# Mutating a minibinder against a Streptomyces CBS domain-containing protein

The target is a CBS domain-containing protein from Streptomyces.

Target sequence: MYPSPASSTSTTSSTPAPYPGRTPTAPRRARHFPMRARDLTWPCIPVRRDTTLREAAELLVRERAPVLVVVSEDGHPLALVPATRVLAAALPDAVRADPLLAAVVGESLDADVRARAASLRLADVLPKRLPAPAVVSPDASPVQMASLMERTGRPVVLVVDYDGDEPHLLGTVDAATLLQHYL

Starting binder: MDYDDLSPSDQDFIMSFFEGQYNSLKRMGYSEDEIEEFLAEQVDVYGMSMDEFLDLLEERRRRR

Structure prediction before any mutation:
């Protein structure tokens, strides 16, 4: 059986020609469906406050997630945890106060960072070292999310749906997803 | 985007989030002053002072 060239072009050749009257009636809504935050989310990874910085780092790396979400016992989102904030939270205070110290004593600082990451928990660094979430409802538009990212300087927003007082984490929307939406 | 310019449903969402944050920090043992210091920057994103937020929070609690 010979391969057929028609299989490579079947969808485009079946497109009906436009009417000569130039009154296409429906295709704009089919091509430009209004997108909301609920339609653009990626799954988030909730973690508890007793998670160590090392465990948080392992999750971020293994899952290739942009952030973890720290939640309270009642499920309320307390913080977003990107990799940069795990690194910053594990730095000794002396290095944060004097960046030149890192240039001078590098190898001993690495051991300190590892030791701190293994012993510190997210609860130990909340909320001062971990960014608060930038949040939107599931009905937020792409422009509302982009505006919030610009206003907060944060490249990720958390999508939360409230049922009364109970939060339901739908996921996250990052800047790359919004850029893809506008291409 | 200031709070007063948000739709009523978006206003309710933002207040639900900030109330949840406030209550969670209180259960974690933070003082009122510490909670207000932490939330002030977040409510400012929406053009609210901390006093305006606390007034709105009090009104929400009365309606329950």
């Amino acid at each position: 059986m010979y391969p057929s060239p028609a299989s490579s072009t079947s969808t485009t050749s079946s497109t009906p020609a436009p009417y000569p009257g130039r009154t296409p009636t429906a295709p704009r809504r089919a091509r430009h469906f209004p997108m909301r935050a609920r339609d653009l989310t990626w799954p988030c990874i909730p973690v508890r406050r007793d998670t160590t910085l090392r465990e948080a780092a392992e999750l971020l790396v293994r899952e290739r997630a942009p952030v973890l979400v720290v939640v309270s016992e009642d499920g309320h989102p307390l913080a977003l945890v990107p990799a940069t904030r795990v690194l910053a939270a594990a730095l000794p205070d002396a290095v944060r106060a004097d960046p030149l110290l890192a240039a001078v004593v590098g190898e001993s600082l690495d051991a300190d960072v590892r030791a701190r990451a293994a012993s510190l928990r997210l609860a130990d660094v909340l909320p001062k070292r971990l960014p608060a979430p930038a949040v939107v409802s599931p009905d937020a538009s792409p422009v509302q999310m982009a505006s919030l990212m610009e206003r907060t300087g944060r490249p990720v927003v958390l999508v939360v749906d409230y049922d009364g007082d109970e939060p339901h984490l739908l996921g996250t929307v990052d800047a790359a997803t919004l850029l893809q939406h506008y291409l | 985007m200031d709070y007063d310019d948000l739709s009523p449903s978006d206003q309710d969402f933002i207040m639900s989030f900030f109330e949840g944050q406030y209550n969670s920090l209180k259960r974690m043992g933070y003082s009122e002053d510490e909670i207000e210091e932490f939330l002030a920057e977040q409510v400012d994103v929406y053009g609210m002072s901390m006093d305006e937020f606390l007034d709105l929070l009090e009104e929400r609690r009365r309606r329950r």

All structures and binding outcomes here are computed predictions, with no experimental measurements behind them.

## Round 1: Phe13 to Tyr, Gln21 to Trp, Tyr30 to Ile

Think of these mutations as a large predicted downgrade to binding. In the binder's first helix, Phe13 packs against target Val135, Val136, Ser137, Val160 and Tyr162. Tyr13 adds backbone hydrogen bonds there, and Trp21 reaches target Leu78, but Ile30 loses the loop's hold on target Leu126 and Pro127. The pose shifts, and the starting binder remains the working design.

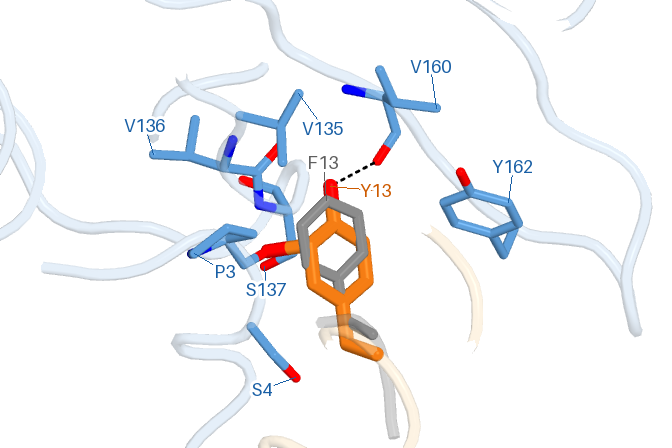
Phe13 to Tyr near target Val135, Val136, Val160 and Tyr162, with the old side chain gray, the new one orange and target residues blue. Dashes in these pictures mark polar contacts in a single prediction; the discussion ignores those that don't recur across predictions.

## Round 2: Asp2 to Glu, Asp10 to Ala, Phe13 to Leu

Expect this trio to make binding neither stronger nor weaker. Leu13 keeps most of the phenylalanine's packing. The binder loses Asp2's salt bridge to target Arg151 and Asp10's hydrogen bond to target Gln144, suggesting that both are dispensable, although new contacts elsewhere may compensate. The working design stands.

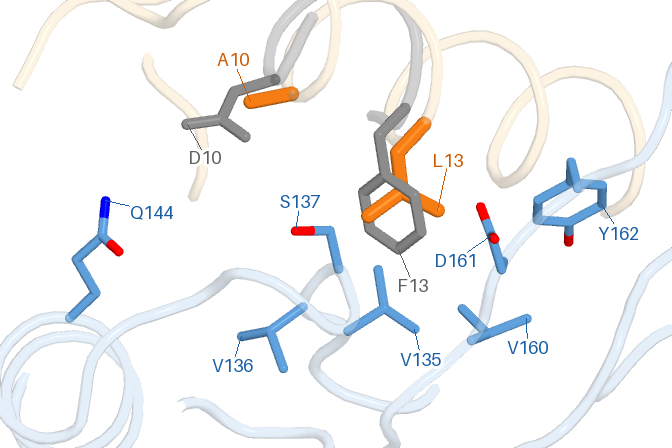
Phe13 to Leu and Asp10 to Ala, with target Val136, Gln144, Val160 and Tyr162.

## Round 3: Phe13 to Ser, Ser24 to Trp

Consider this pair: predicted affinity falls sharply. Small, polar Ser13 makes no lasting contact with the largely hydrophobic patch that Phe13 covers. Trp24 packs against target His76, Tyr162 and Pro167, but in a different pose. Either mutation could drive the rearrangement, and neither is kept.

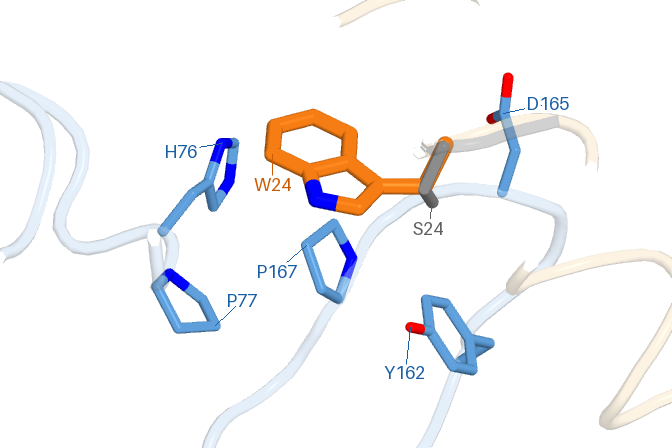
Ser24 to Trp near target His76, Tyr162 and Pro167, with the old binder laid onto the new pose.

## Round 4: Phe13 to Asn, Ser16 to Arg, Phe17 to Asp

Think of this set as a severe downgrade to modelled binding. No reliable complex emerges, so the new contacts are unknown. Phe17 normally rests on target Pro133 and Val135, and making both phenylalanines polar plausibly removes too much hydrophobic packing. The set is dropped.

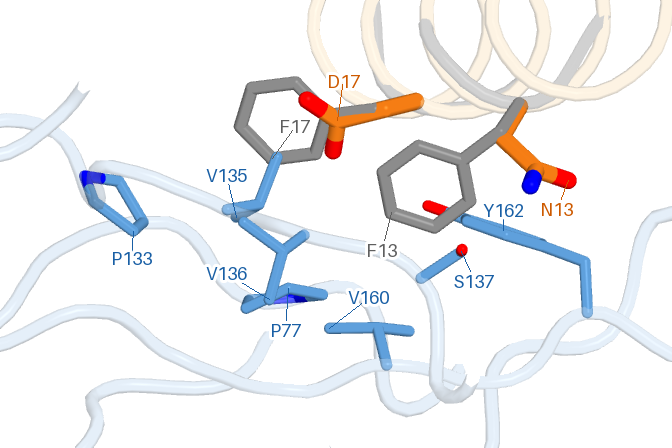
Phe17 to Asp and Phe13 to Asn, laid onto the earlier pose beside target Pro133, Val135 and Val160.

## Round 5: Phe17 to Thr, Met28 to Ala

There is reason to expect that these mutations make binding stronger. Thr17 keeps target Val135 but releases Pro133, while Ala28 gives up methionine's contacts with target Arg49 and Leu78. The pose shifts, bringing binder Leu25 and Phe38 onto target Leu78, and Phe38 also onto Pro131. Smaller side chains may let the helices settle more snugly. This becomes the working design.

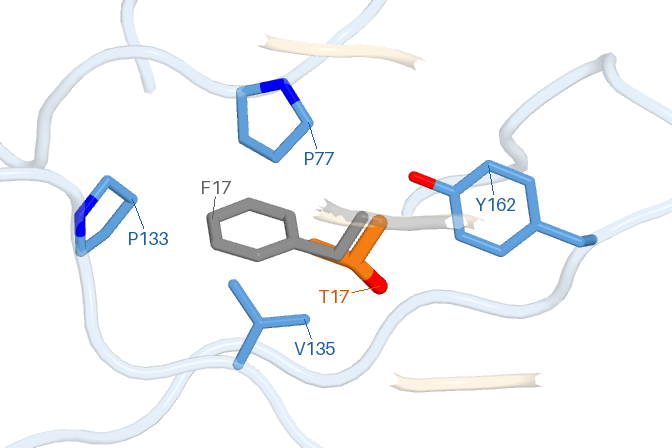
Phe17 to Thr beside target Pro77, Pro133, Val135 and Tyr162.

## Round 6: Thr17 to Phe, Val45 to Ile

Consider these two mutations: relative to the working design, predicted affinity is lowered. Phe17 covers target Pro77, Pro133 and Val135, and Ile45 adds packing on target Thr152. However, the binder's second helix loses the salt bridge from Glu37 to target Arg129 and the contact from Phe38 to target Pro131. Local gains may come at a distant cost. Neither mutation stays.

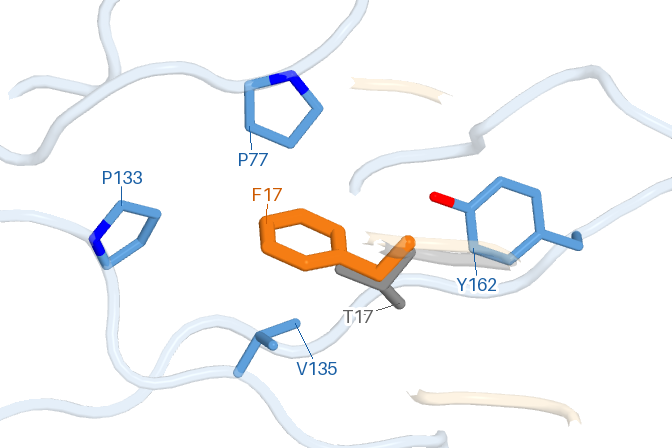
Thr17 to Phe beside target Pro77, Pro133 and Val135.

## Round 7: Ser16 to Arg, Ala28 to Glu, Glu37 to Asp

Think of this trio as a predicted upgrade to binding. Ser16 only packs against target Tyr162; the longer, positive Arg16 also hydrogen-bonds to the backbone of target Gly164 and forms a salt bridge with Asp165. Glu28 bonds to the backbone of target Glu73 despite their like charges, and Asp37 preserves the bridge to target Arg129. Arginine offers an appealing explanation, but its share is not isolated. All three join the working design.

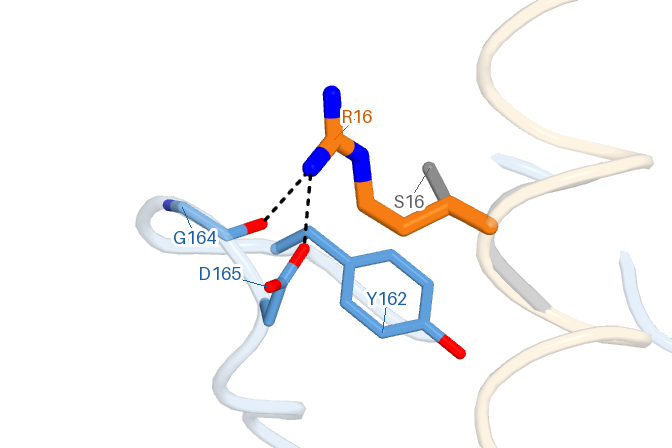
Ser16 to Arg with target Tyr162, Gly164 and Asp165.

## Round 8: Asp10 to Glu, Glu41 to Gln

Expect this pair to weaken binding. The longer Glu10 reaches target Gln144 with a hydrogen bond, but uncharged Gln41, in the second helix, forfeits the salt bridge to target Arg154. That trade may be unfavorable, though packing also loosens elsewhere. The working design is unchanged.

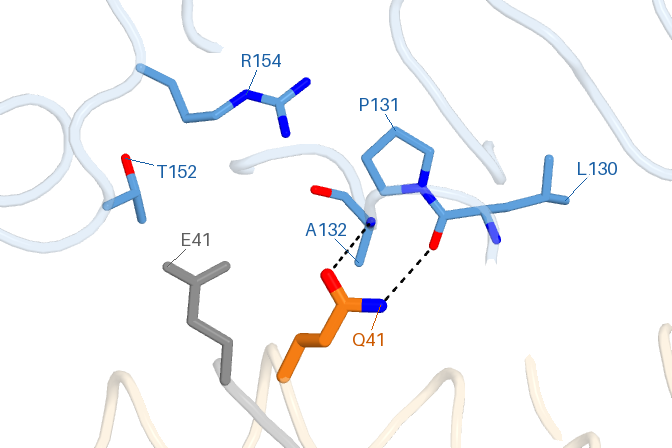
Glu41 to Gln near target Ala132, Thr152 and Arg154.

## Round 9: Phe13 to Met, Gln21 to Ser, Phe38 to Tyr

Consider this combination: computed affinity is greatly lowered. Flexible Met13 misses target Val160, and Ser21 swaps a hydrogen bond to the backbone of target Pro77 for bonds to His76. Tyr38 bonds to the backbone of target Leu78 but stops packing on Leu78 and Pro131. These losses may add up, and the combination is discarded.

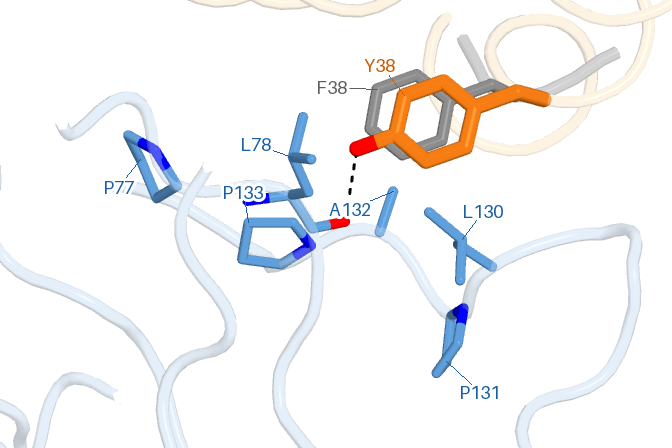
Phe38 to Tyr among target Leu78, Leu130, Pro131 and Ala132.

## Round 10: Asp10 to Glu, Phe38 to Tyr, Glu41 to Gln

Think of these mutations as neutral for predicted binding. They repeat round 8 with Tyr38 added, which bonds to the backbone of target Leu78 while still packing on Leu78, Pro131 and Ala132. Gln41 now hydrogen-bonds to target Arg154, perhaps replacing some of the salt bridge's value, while Glu10 only grazes target Gln144. Nothing is carried forward.

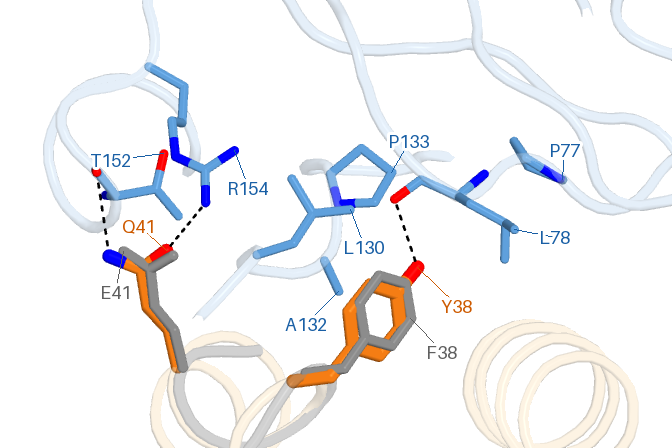
Phe38 to Tyr and Glu41 to Gln with target Leu78, Ala132 and Arg154.

## Round 11: Thr17 to Phe, Phe38 to Tyr

There is reason to expect that this pair makes binding weaker. Phe17 gains the target's Pro77 and Pro133 but cannot reproduce threonine's hydrogen bond to Tyr162. Tyr38 again bonds to the backbone of target Leu78, with reduced packing. Together with round 6, this casts suspicion on the bulky ring at 17. Both mutations are set aside.

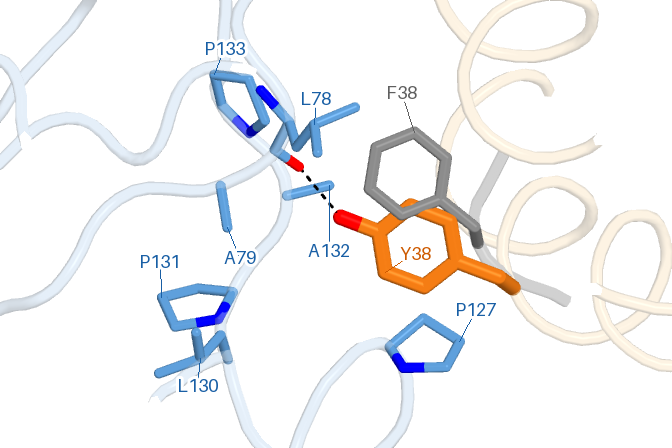
Phe38 to Tyr near target Leu78, Pro127 and Ala132.

## Round 12: Phe38 to Tyr, Glu52 to Asp

Consider this pair: predicted affinity is neither raised nor lowered. Position 52, in the binder's third helix, makes no stable target contact with either residue, so this is the clearest view of Tyr38. It keeps most of the ring's packing, and its bond to the backbone of target Leu78 brings no evident benefit. The working design retains Phe38 and Glu52.

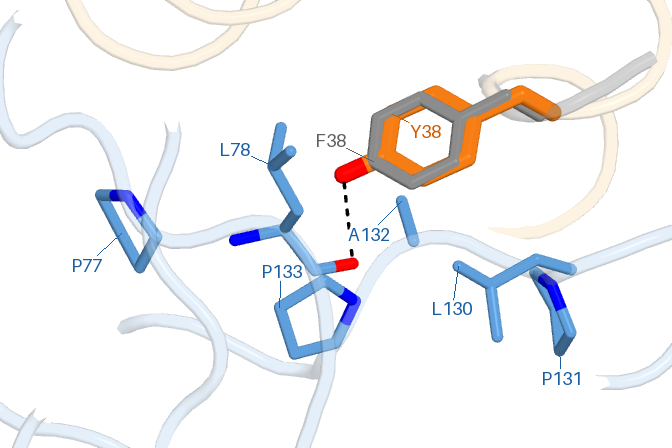
Phe38 to Tyr with target Leu78, Pro131 and Ala132.

## Round 13: Thr17 to Asp, Glu41 to Ala, Val45 to Asp

Think of this set as a major downgrade to predicted binding. No dependable pose is found. Asp17 would put a charge against hydrophobic target Val135, Ala41 cannot pair with target Arg154, and Asp45 adds a charge where the binder's backbone bonds to target Arg151. Any could contribute, and none is kept.

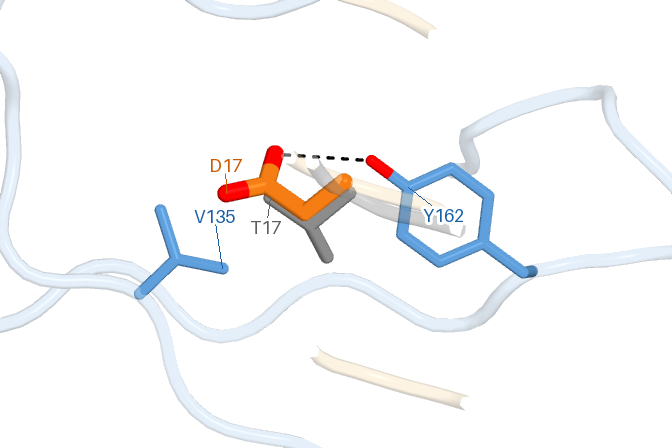
Thr17 to Asp with target Val135 and Tyr162.

## Round 14: Arg16 to Ser, Thr17 to Phe, Asp37 to Glu

Expect these reversions to make binding weaker. Glu37 still pairs with target Arg129, but Ser16 loses target Gly164 and Asp165, and Phe17 loses the hydrogen bond to target Tyr162. The losses at 16 and 17 seem the likelier cause. The working design stands.

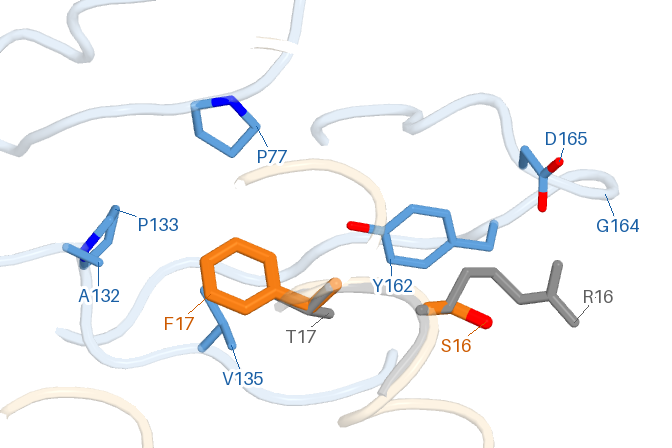
Thr17 to Phe and Arg16 to Ser near target Val135, Tyr162 and Asp165.

## Round 15: Met1 to Gly, Gln42 to Ala

Consider these truncations: modelled affinity is essentially unchanged. The binder's first residue only brushes target Arg151 either way. Ala42 surrenders most of glutamine's packing on target Ala132 and Ala134, suggesting that it matters little, though a new salt bridge from binder Glu34 to target Lys128 could compensate. Neither is adopted.

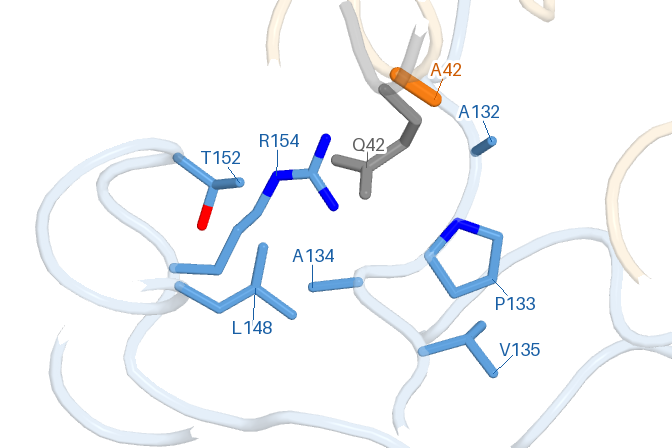
Gln42 to Ala beside target Ala132 and Ala134.

## Round 16: Arg16 to Asp, Thr17 to Asp

Think of this pair as a large predicted downgrade to binding. The complex cannot be modelled with confidence. Asp16 would face target Asp165 with a repelling charge, and Asp17 would probably be poorly solvated against target Val135. Both are dropped.

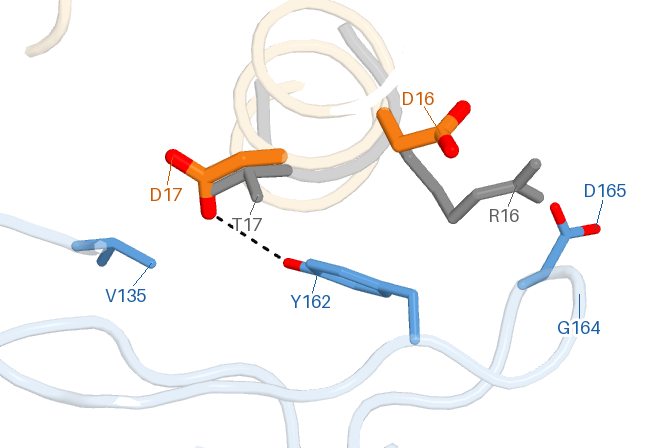
Thr17 to Asp and Arg16 to Asp with target Val135, Tyr162 and Asp165.

## What the predictions favor

The best design comes from round 7. It carries Ser16 to Arg, Phe17 to Thr, Met28 to Glu and Glu37 to Asp, has a confidently modelled interface, and is predicted to bind better than the start.

Final binder: MDYDDLSPSDQDFIMRTFEGQYNSLKREGYSEDEIEDFLAEQVDVYGMSMDEFLDLLEERRRRR

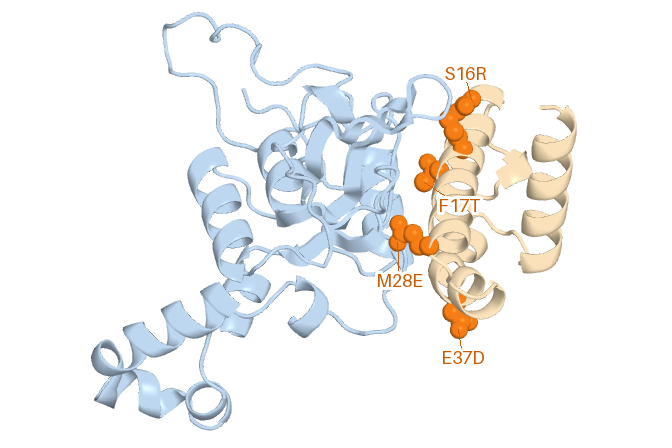
The final complex, with the target pale blue, the binder pale orange and side chains that differ from the start as orange spheres.

The predictions favor two hydrophobic anchors on the binder. Phe13 covers the target's patch around Val135, Val160 and Tyr162; Leu appears tolerated, whereas Tyr, Ser, Asn and Met occur only in much poorer variants. Phe38, or Tyr, sits against target Leu78, Pro131 and Ala132. Position 17 favors small, uncharged Thr, which packs on target Val135 and hydrogen-bonds to Tyr162.

Around these anchors, the models favor complementary charges: binder Arg16 facing target Asp165, an acid at 37 facing target Arg129, and Glu41 facing target Arg154, although Gln41 is tolerated alongside Tyr38. Binder positions 1, 2, 10, 42 and 52 seem more forgiving.

The predictions argue against Phe or Asp at 17, acid at 16 and small polar residues at 13. Because every round combines mutations, these preferences remain inferences.